Sequence variants of a minibinder against bovine TRM112-like protein

The target was the multifunctional methyltransferase subunit TRM112-like protein of Bos taurus.

Target sequence: MRLLTHNLLSSHVRGVGPRGFPLRLQATEVRINPVEFNPDFIVRMIPKVEWAALLEAADHLHLIQVPKEPIQGYEHNEEFLRKMHHVLLEVEVLEGTLQCPESGRVFPISRGIPNMLLSDEETET

Starting binder sequence: GSGLRIIADIYIIGGDDGDDDDAPLTLLVKLRIYNSPDVPPFRIHMKAKRKREAKRMIRSIASIFEIDDDEIEIRFRKVQ

Co-folded model of the target and the binder:
């Protein structure tokens, strides 16, 4: 699971309101998987990222170089765009969990895939 | 409107497939978000239990990117 995926899922998982966001990431296995740099994609993604959720996940993974907010003029700053490309797309959580902080519901991550399978008991909000 | 497009392939890998979107299945959802014609799409993979939940998640992601419903293609695929 990439950190951009975590950010998108954290915002829109069923039954997760503002109090359930972000999903608490706990990683037990992480890899770096190189991805071809696409600056135009990163420029489009930066305003759609829930930045607080990214910082929390990055802090848990010990990615200390993530800025506290998008820098001004980021669209033309290749160093920032390459850093965000690395953080958002190249860091993969292979094994771990996502937990809703409000409900305590746990979604396992196995082989890089978050498992959103819920029992009927677990689908209650 | 963004110029972005989603193609979602939903593979039914377990359960009894029928007409009920709320039937419990095991779904492998593969999303591709196309940013431009010259660039490989961003890929999201996840497992889901119900067709309704998978469709809801896809539409929620599309809403973040301001992708209109006519720019979303959802395809149910059989695993061979």
């Amino acid at each position: 699971m990439r950190l951009l995926t975590h950010n998108l899922l954290s915002s829109h998982v069923r039954g997760v309101g503002p109090r359930g966001f972000p999903l608490r990431l706990q990683a037990t296995e992480v890899r770096i998987n190189p991805v071809e740099f696409n600056p135009d994609f990163i420029v489009r993604m930066i305003p759609k990222v829930e930045w607080a959720a990214l910082l929390e996940a990055a802090d848990h993974l010990h990615l200390i170089q993530v800025p506290k907010e998008p820098i001004q003029g980021y669209e033309h700053n290749e160093e920032f765009l390459r850093k965000m490309h690395h953080v958002l797309l190249e860091v993969e959580v292979l094994e771990g969990t996502l937990q809703c902080p409000e409900s305590g519901r746990v979604f396992p991550i196995s082989r890089g895939i978050p498992n959103m399978l819920l029992s009927d008991e677990e689908t209650e909000t | 409107g963004s110029g972005l497009r989603i193609i979602a392939d939903i593979y039914i890998i377990g359960g009894d497939d029928g007409d009920d979107d709320d039937a419990p299945l095991t779904l492998l959802v593969k999303l591709r978000i196309y940013n431009s014609p010259d660039v490989p799409p961003f890929r999201i993979h996840m497992k889901a239990k119900r067709k309704r939940e998978a469709k809801r998640m896809i539409r929620s992601i599309a809403s973040i990117f301001e992708i209109d419903d006519d720019e979303i293609e959802i395809r149910f695929r059989k695993v061979q």

Every structure and every effect on binding described here was predicted by computation, and none was measured.

Step 1 introduced F42->M/K49->M into strand 3 and a loop of the starting binder, which served as the template. This template could not be placed reliably on the target, so neither residue had known partners. Predicted binding was essentially unchanged, and the variant's position was also uncertain.

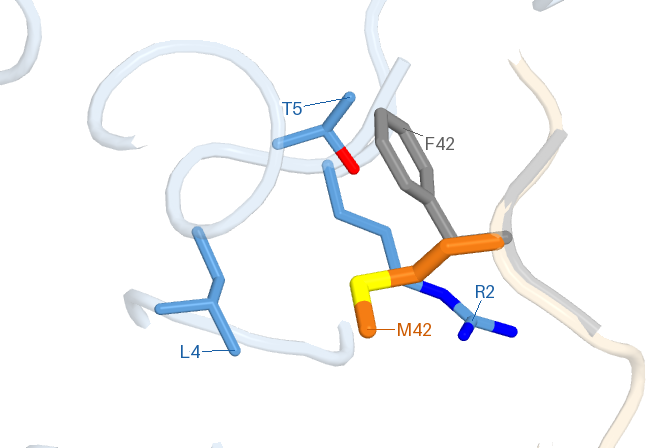
F42->M near target R2, L4 and T5, with the old binder overlaid on the new pose (old side chain gray, new one orange, target residues blue). Only one of the repeated predictions is pictured each time, with dashes for its possible hydrogen bonds; the text follows the consensus of the predictions, so the two can differ.

Step 2 made two loop mutations, N35->H/R50->K, at residues without assignable contacts. The variant came out level with the template in the prediction, and no dependable binding mode emerged.

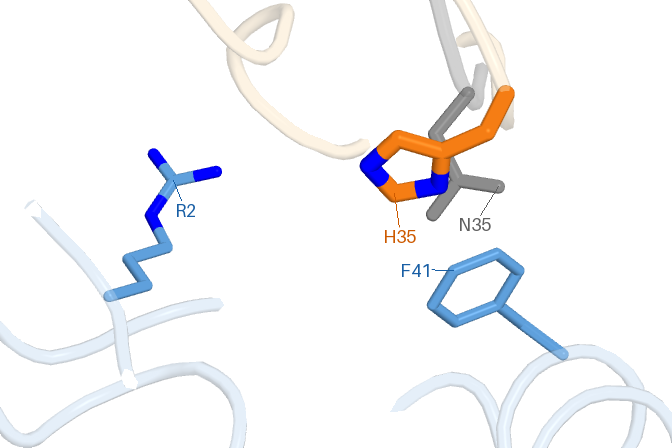
Overlay of N35->H, with target R2 and F41.

In step 3, L4->I/R52->E exchanged a loop leucine for its isomer and reversed a charge in helix 1. What the original residues touched was unknown. The pair was predicted to have little effect on binding, and the interface stayed undefined.

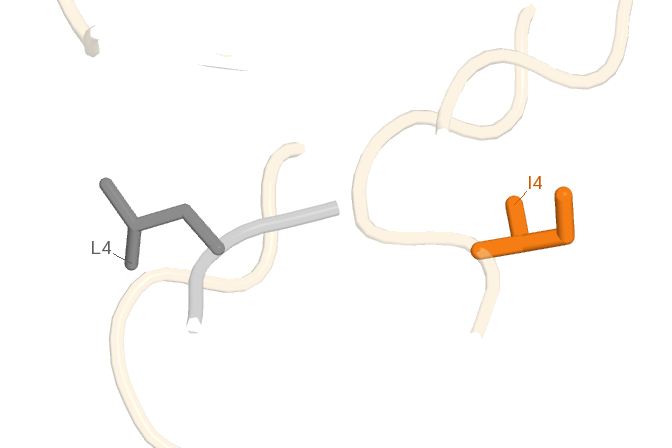
Overlay of L4->I, with no target residue near enough to draw.

Step 4, F42->I/I44->T, shrank two hydrophobic residues of strand 3 whose partners were unresolved. It was predicted to destabilize the complex. Loss of nonpolar surface may have been responsible, but there were no trustworthy contacts to support this.

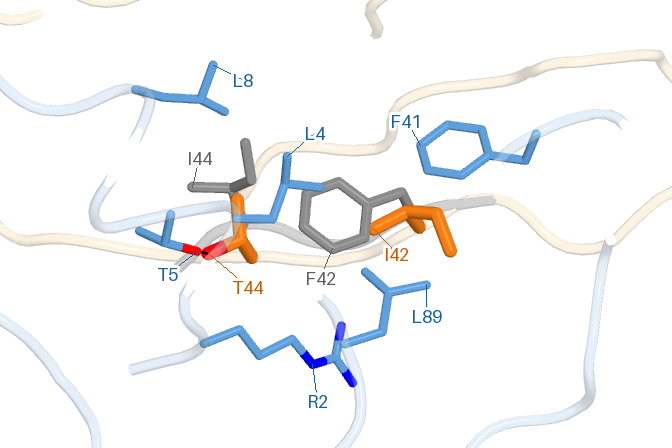
F42->I/I44->T, with target R2, L4, T5, L8, F41 and L89.

Step 5, F42->W/F65->W, enlarged phenylalanines in strand 3 and helix 1, neither with established contacts. This variant came out behind in the prediction. One or both indole rings may have been too bulky, although the uncertain placement left the cause open.

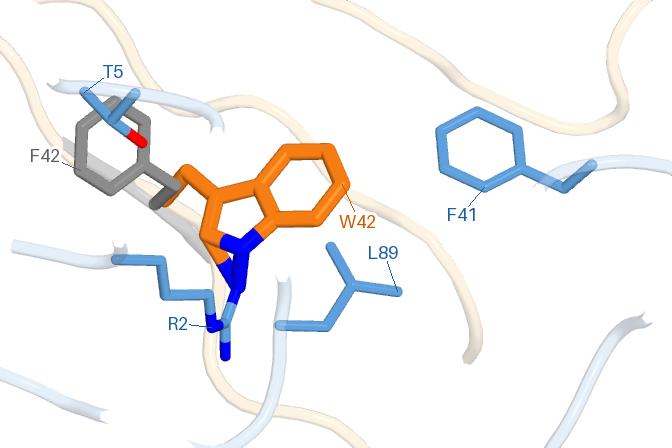
Overlay of F42->W, with target R2, T5, F41 and L89.

Step 6 tested L25->M at a loop position with no known target partner. The mutation was predicted to impair binding. Methionine is more flexible than leucine, but no reliable interface was available to explain the result.

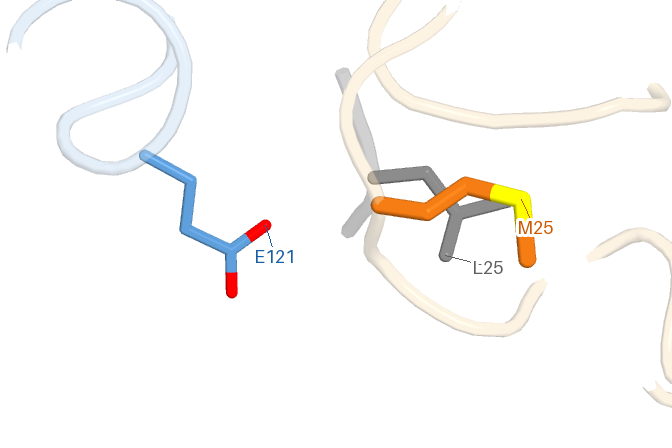
L25->M, with target E121.

Step 7, R50->H/R56->D, replaced arginines in a loop and in helix 1, both with undetermined contacts. Predicted binding stayed about the same despite the loss of positive charge, and the binder's orientation remained unsettled.

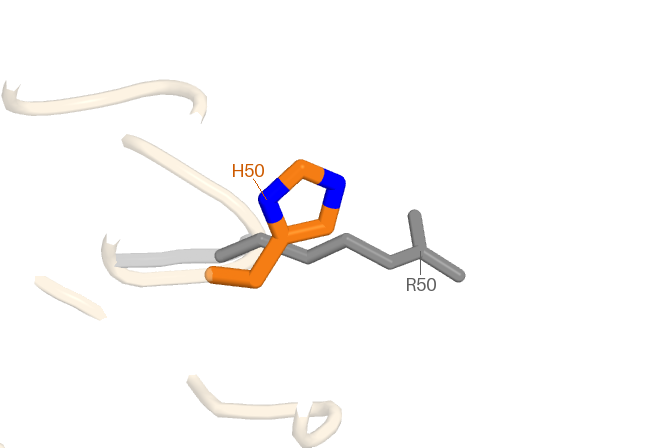
Overlay of R50->H, with no target residue in drawing range.

In step 8, K49->S shortened a loop lysine whose target neighbors were unknown. It was predicted neither to stabilize nor to destabilize the complex appreciably. No partner could be assigned to the serine.

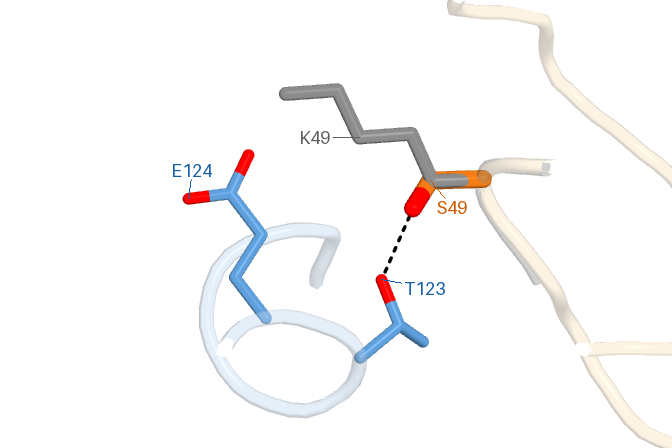
Overlay of K49->S, with target T123 and E124.

Step 9 applied S2->W/R50->Q to two loop residues without defined contacts. The variant probably fell behind the template in the prediction. Its placement was too uncertain to implicate either the added ring or the lost charge.

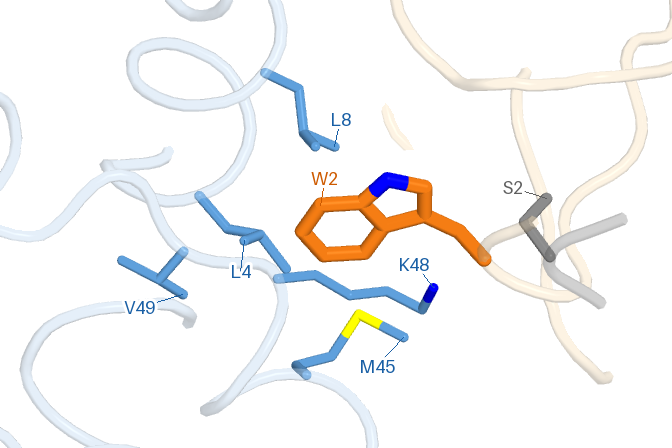
Overlay of S2->W, with target L4, L8, M45, K48 and V49.

Step 10, A48->S, added a hydroxyl to a strand 3 alanine with no identified partner. The prediction barely moved and again gave no clear interface, so the starting binder remained the template.

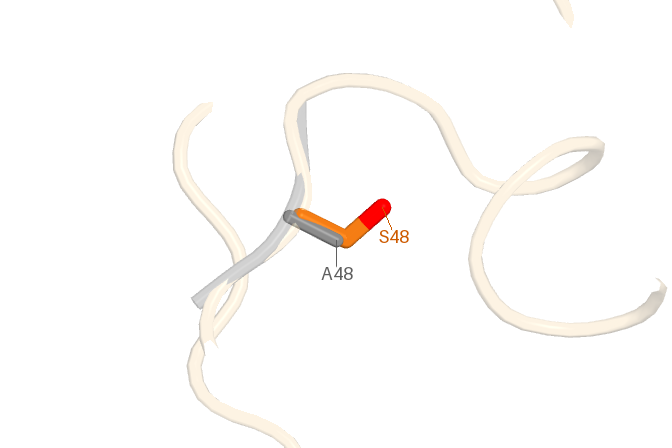
Overlay of A48->S, with no target residue close enough to show.

Step 11, H45->E/A48->L, put an acid and a larger aliphatic side chain into strand 3, where the original contacts were unresolved. The pair was predicted to improve binding greatly and was carried forward. The binder now adopted a defined position, in which its E45 grazed target I113 and P114 and its L48 lightly touched target H12, M116 and L117. Leucine may have reached a largely nonpolar patch that was beyond alanine or serine. Such faint contacts did not account for so large a gain, however, and neither mutation was tested alone.

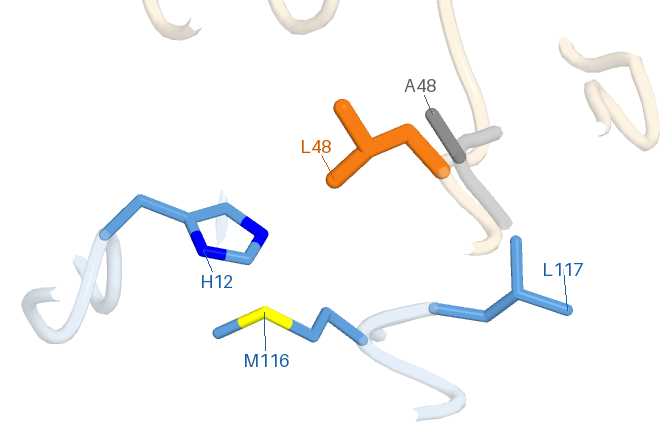
A48->L, with target H12, M116 and L117.

Step 12 introduced K47->L/F65->L. Binder K47, in strand 3, had formed backbone-to-backbone hydrogen bonds with target P114 and M116 and rested against N115, while binder F65, in helix 1, had contacted target L8 and M45. The variant was predicted to stabilize the complex and became the template. Both leucines kept these contacts, with L47 adding target L117 and L65 adding target K48. Elsewhere, binder R56 met target H12, whereas binder L28 and F42 lost contact with target I113 and T5, respectively. Leucine plausibly suited the nonpolar side chain of target L117 better than lysine did, but the gain could have come from either mutation.

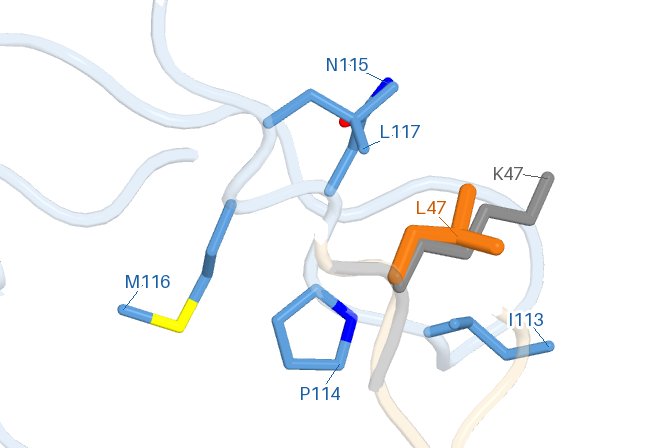
K47->L, with target I113, P114, N115, M116 and L117.

Step 13 made L48->V/K49->L at the end of strand 3 and in the following loop. Binder L48 had lain against target M116. Binder K49 had touched target L117, hydrogen-bonded to the L118 backbone and formed a salt bridge with D120. The mutations were predicted to impair binding and were not kept. V48 only brushed target L117, and L49 made marginal contact with target L117 through D120 and T123. Binder R43 and R52 gained hydrogen bonds to target R2 and E124, but binder S2 lost its bond to target R44 and binder M57 left target L9. Valine was probably too short to reach target M116, and the lost polar interactions at position 49 may have added to the cost.

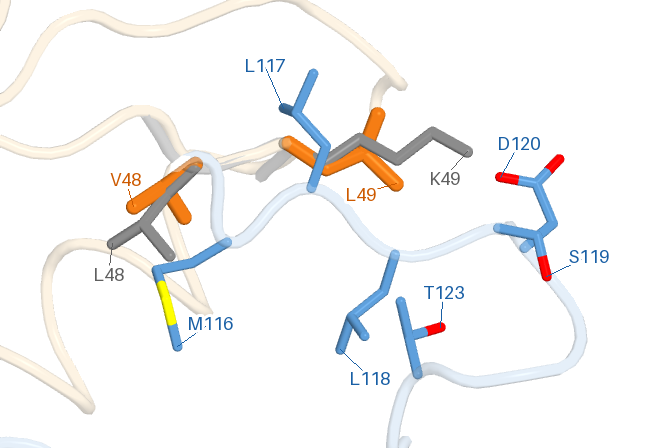
L48->V/K49->L, with target M116 through D120 and T123.

Step 14 tested L4->N/L47->K. The binder's loop residue L4 had contacted target M45, and its L47 had lain against target N115 and L117 while pairing with the target backbone. The variant came out behind in the prediction, leaving the template unchanged. N4 hydrogen-bonded to target R44 in place of the nonpolar contact. K47 kept the backbone pairing, but lost target L117 and sat near the like-charged target R111. Other contacts shifted in both directions, and binder K49 also lost target L117. Poorer hydrophobic packing and charge repulsion were likely causes, consistent with step 12, although the two mutations were not separated.

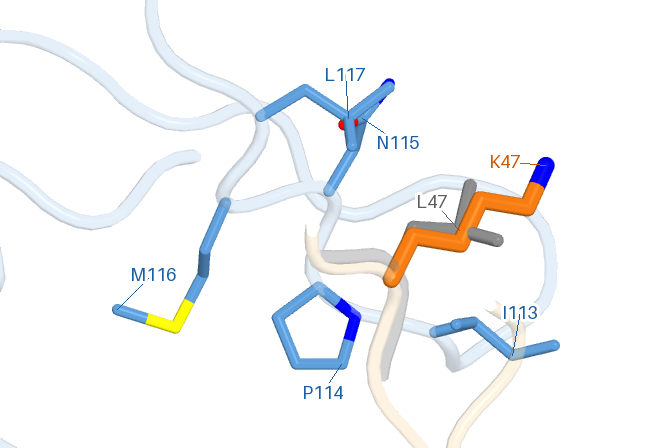
L47->K, with target I113, P114, N115, M116 and L117.

Step 15 applied K49->S to the current template, in which the loop lysine engaged target L117, the L118 backbone and D120. The variant came out slightly ahead in the prediction and was retained. S49 gave up the salt bridge but kept the other two interactions. Binder R52 gained a hydrogen bond to the backbone of target E124, and binder N35 moved its hydrogen bond from target R44 to N38. A small polar residue therefore seemed sufficient here and may have let its neighbors settle. The same mutation had been neutral in step 8, perhaps because that template had no defined interface to refine.

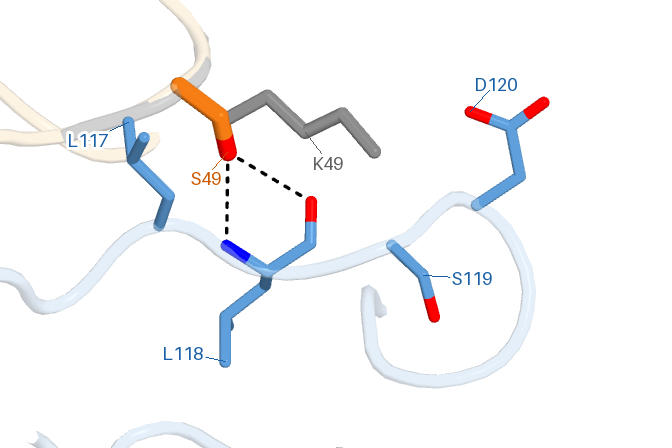
K49->S, with target L117, L118, S119 and D120.

The best design carried H45->E/K47->L/A48->L/K49->S/F65->L. It was predicted to bind far better than the starting binder, with a confidently modelled interface.

Final binder sequence: GSGLRIIADIYIIGGDDGDDDDAPLTLLVKLRIYNSPDVPPFRIEMLLSRKREAKRMIRSIASILEIDDDEIEIRFRKVQ

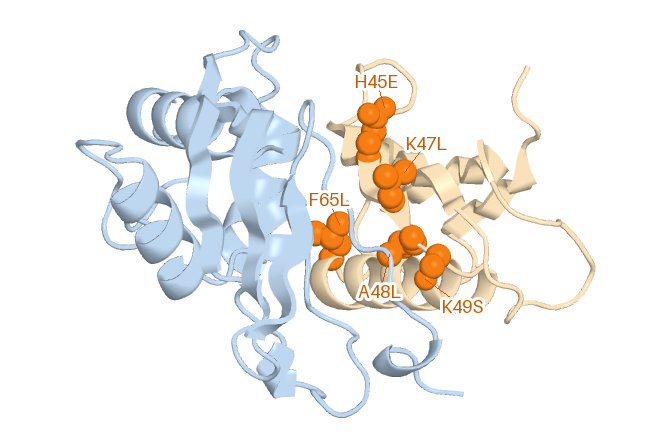
The final complex, with the target pale blue, the binder pale orange and the side chains that differ from the start as orange spheres.

Overall, the predictions favored a binder whose strand 3 paired with the target backbone at P114 and M116 and covered the adjacent nonpolar side chains. Leucines at binder positions 47 and 48 met target L117 and M116, although each was assessed only alongside another mutation. Serine at position 49 sufficed to keep a hydrogen bond to the backbone of target L118. Binder E45 had no clear contact in the final model, so its role remained uncertain.

The favored design also covered the target's helical surface with hydrophobic residues. Binder L4 and F42 lay against target F41, I44 against target T5, M46 and M57 against the adjoining target L9, and I61, I64 and L65 against target L8. Binder R50 and E66 added salt bridges to target D120 and K48. The predictions argued against methionine at binder position 25 and, as pairs, against smaller residues at 42 and 44, tryptophans at 42 and 65, valine at 48 with leucine at 49, and asparagine at 4 with lysine at 47, where a positive charge lay near target R111.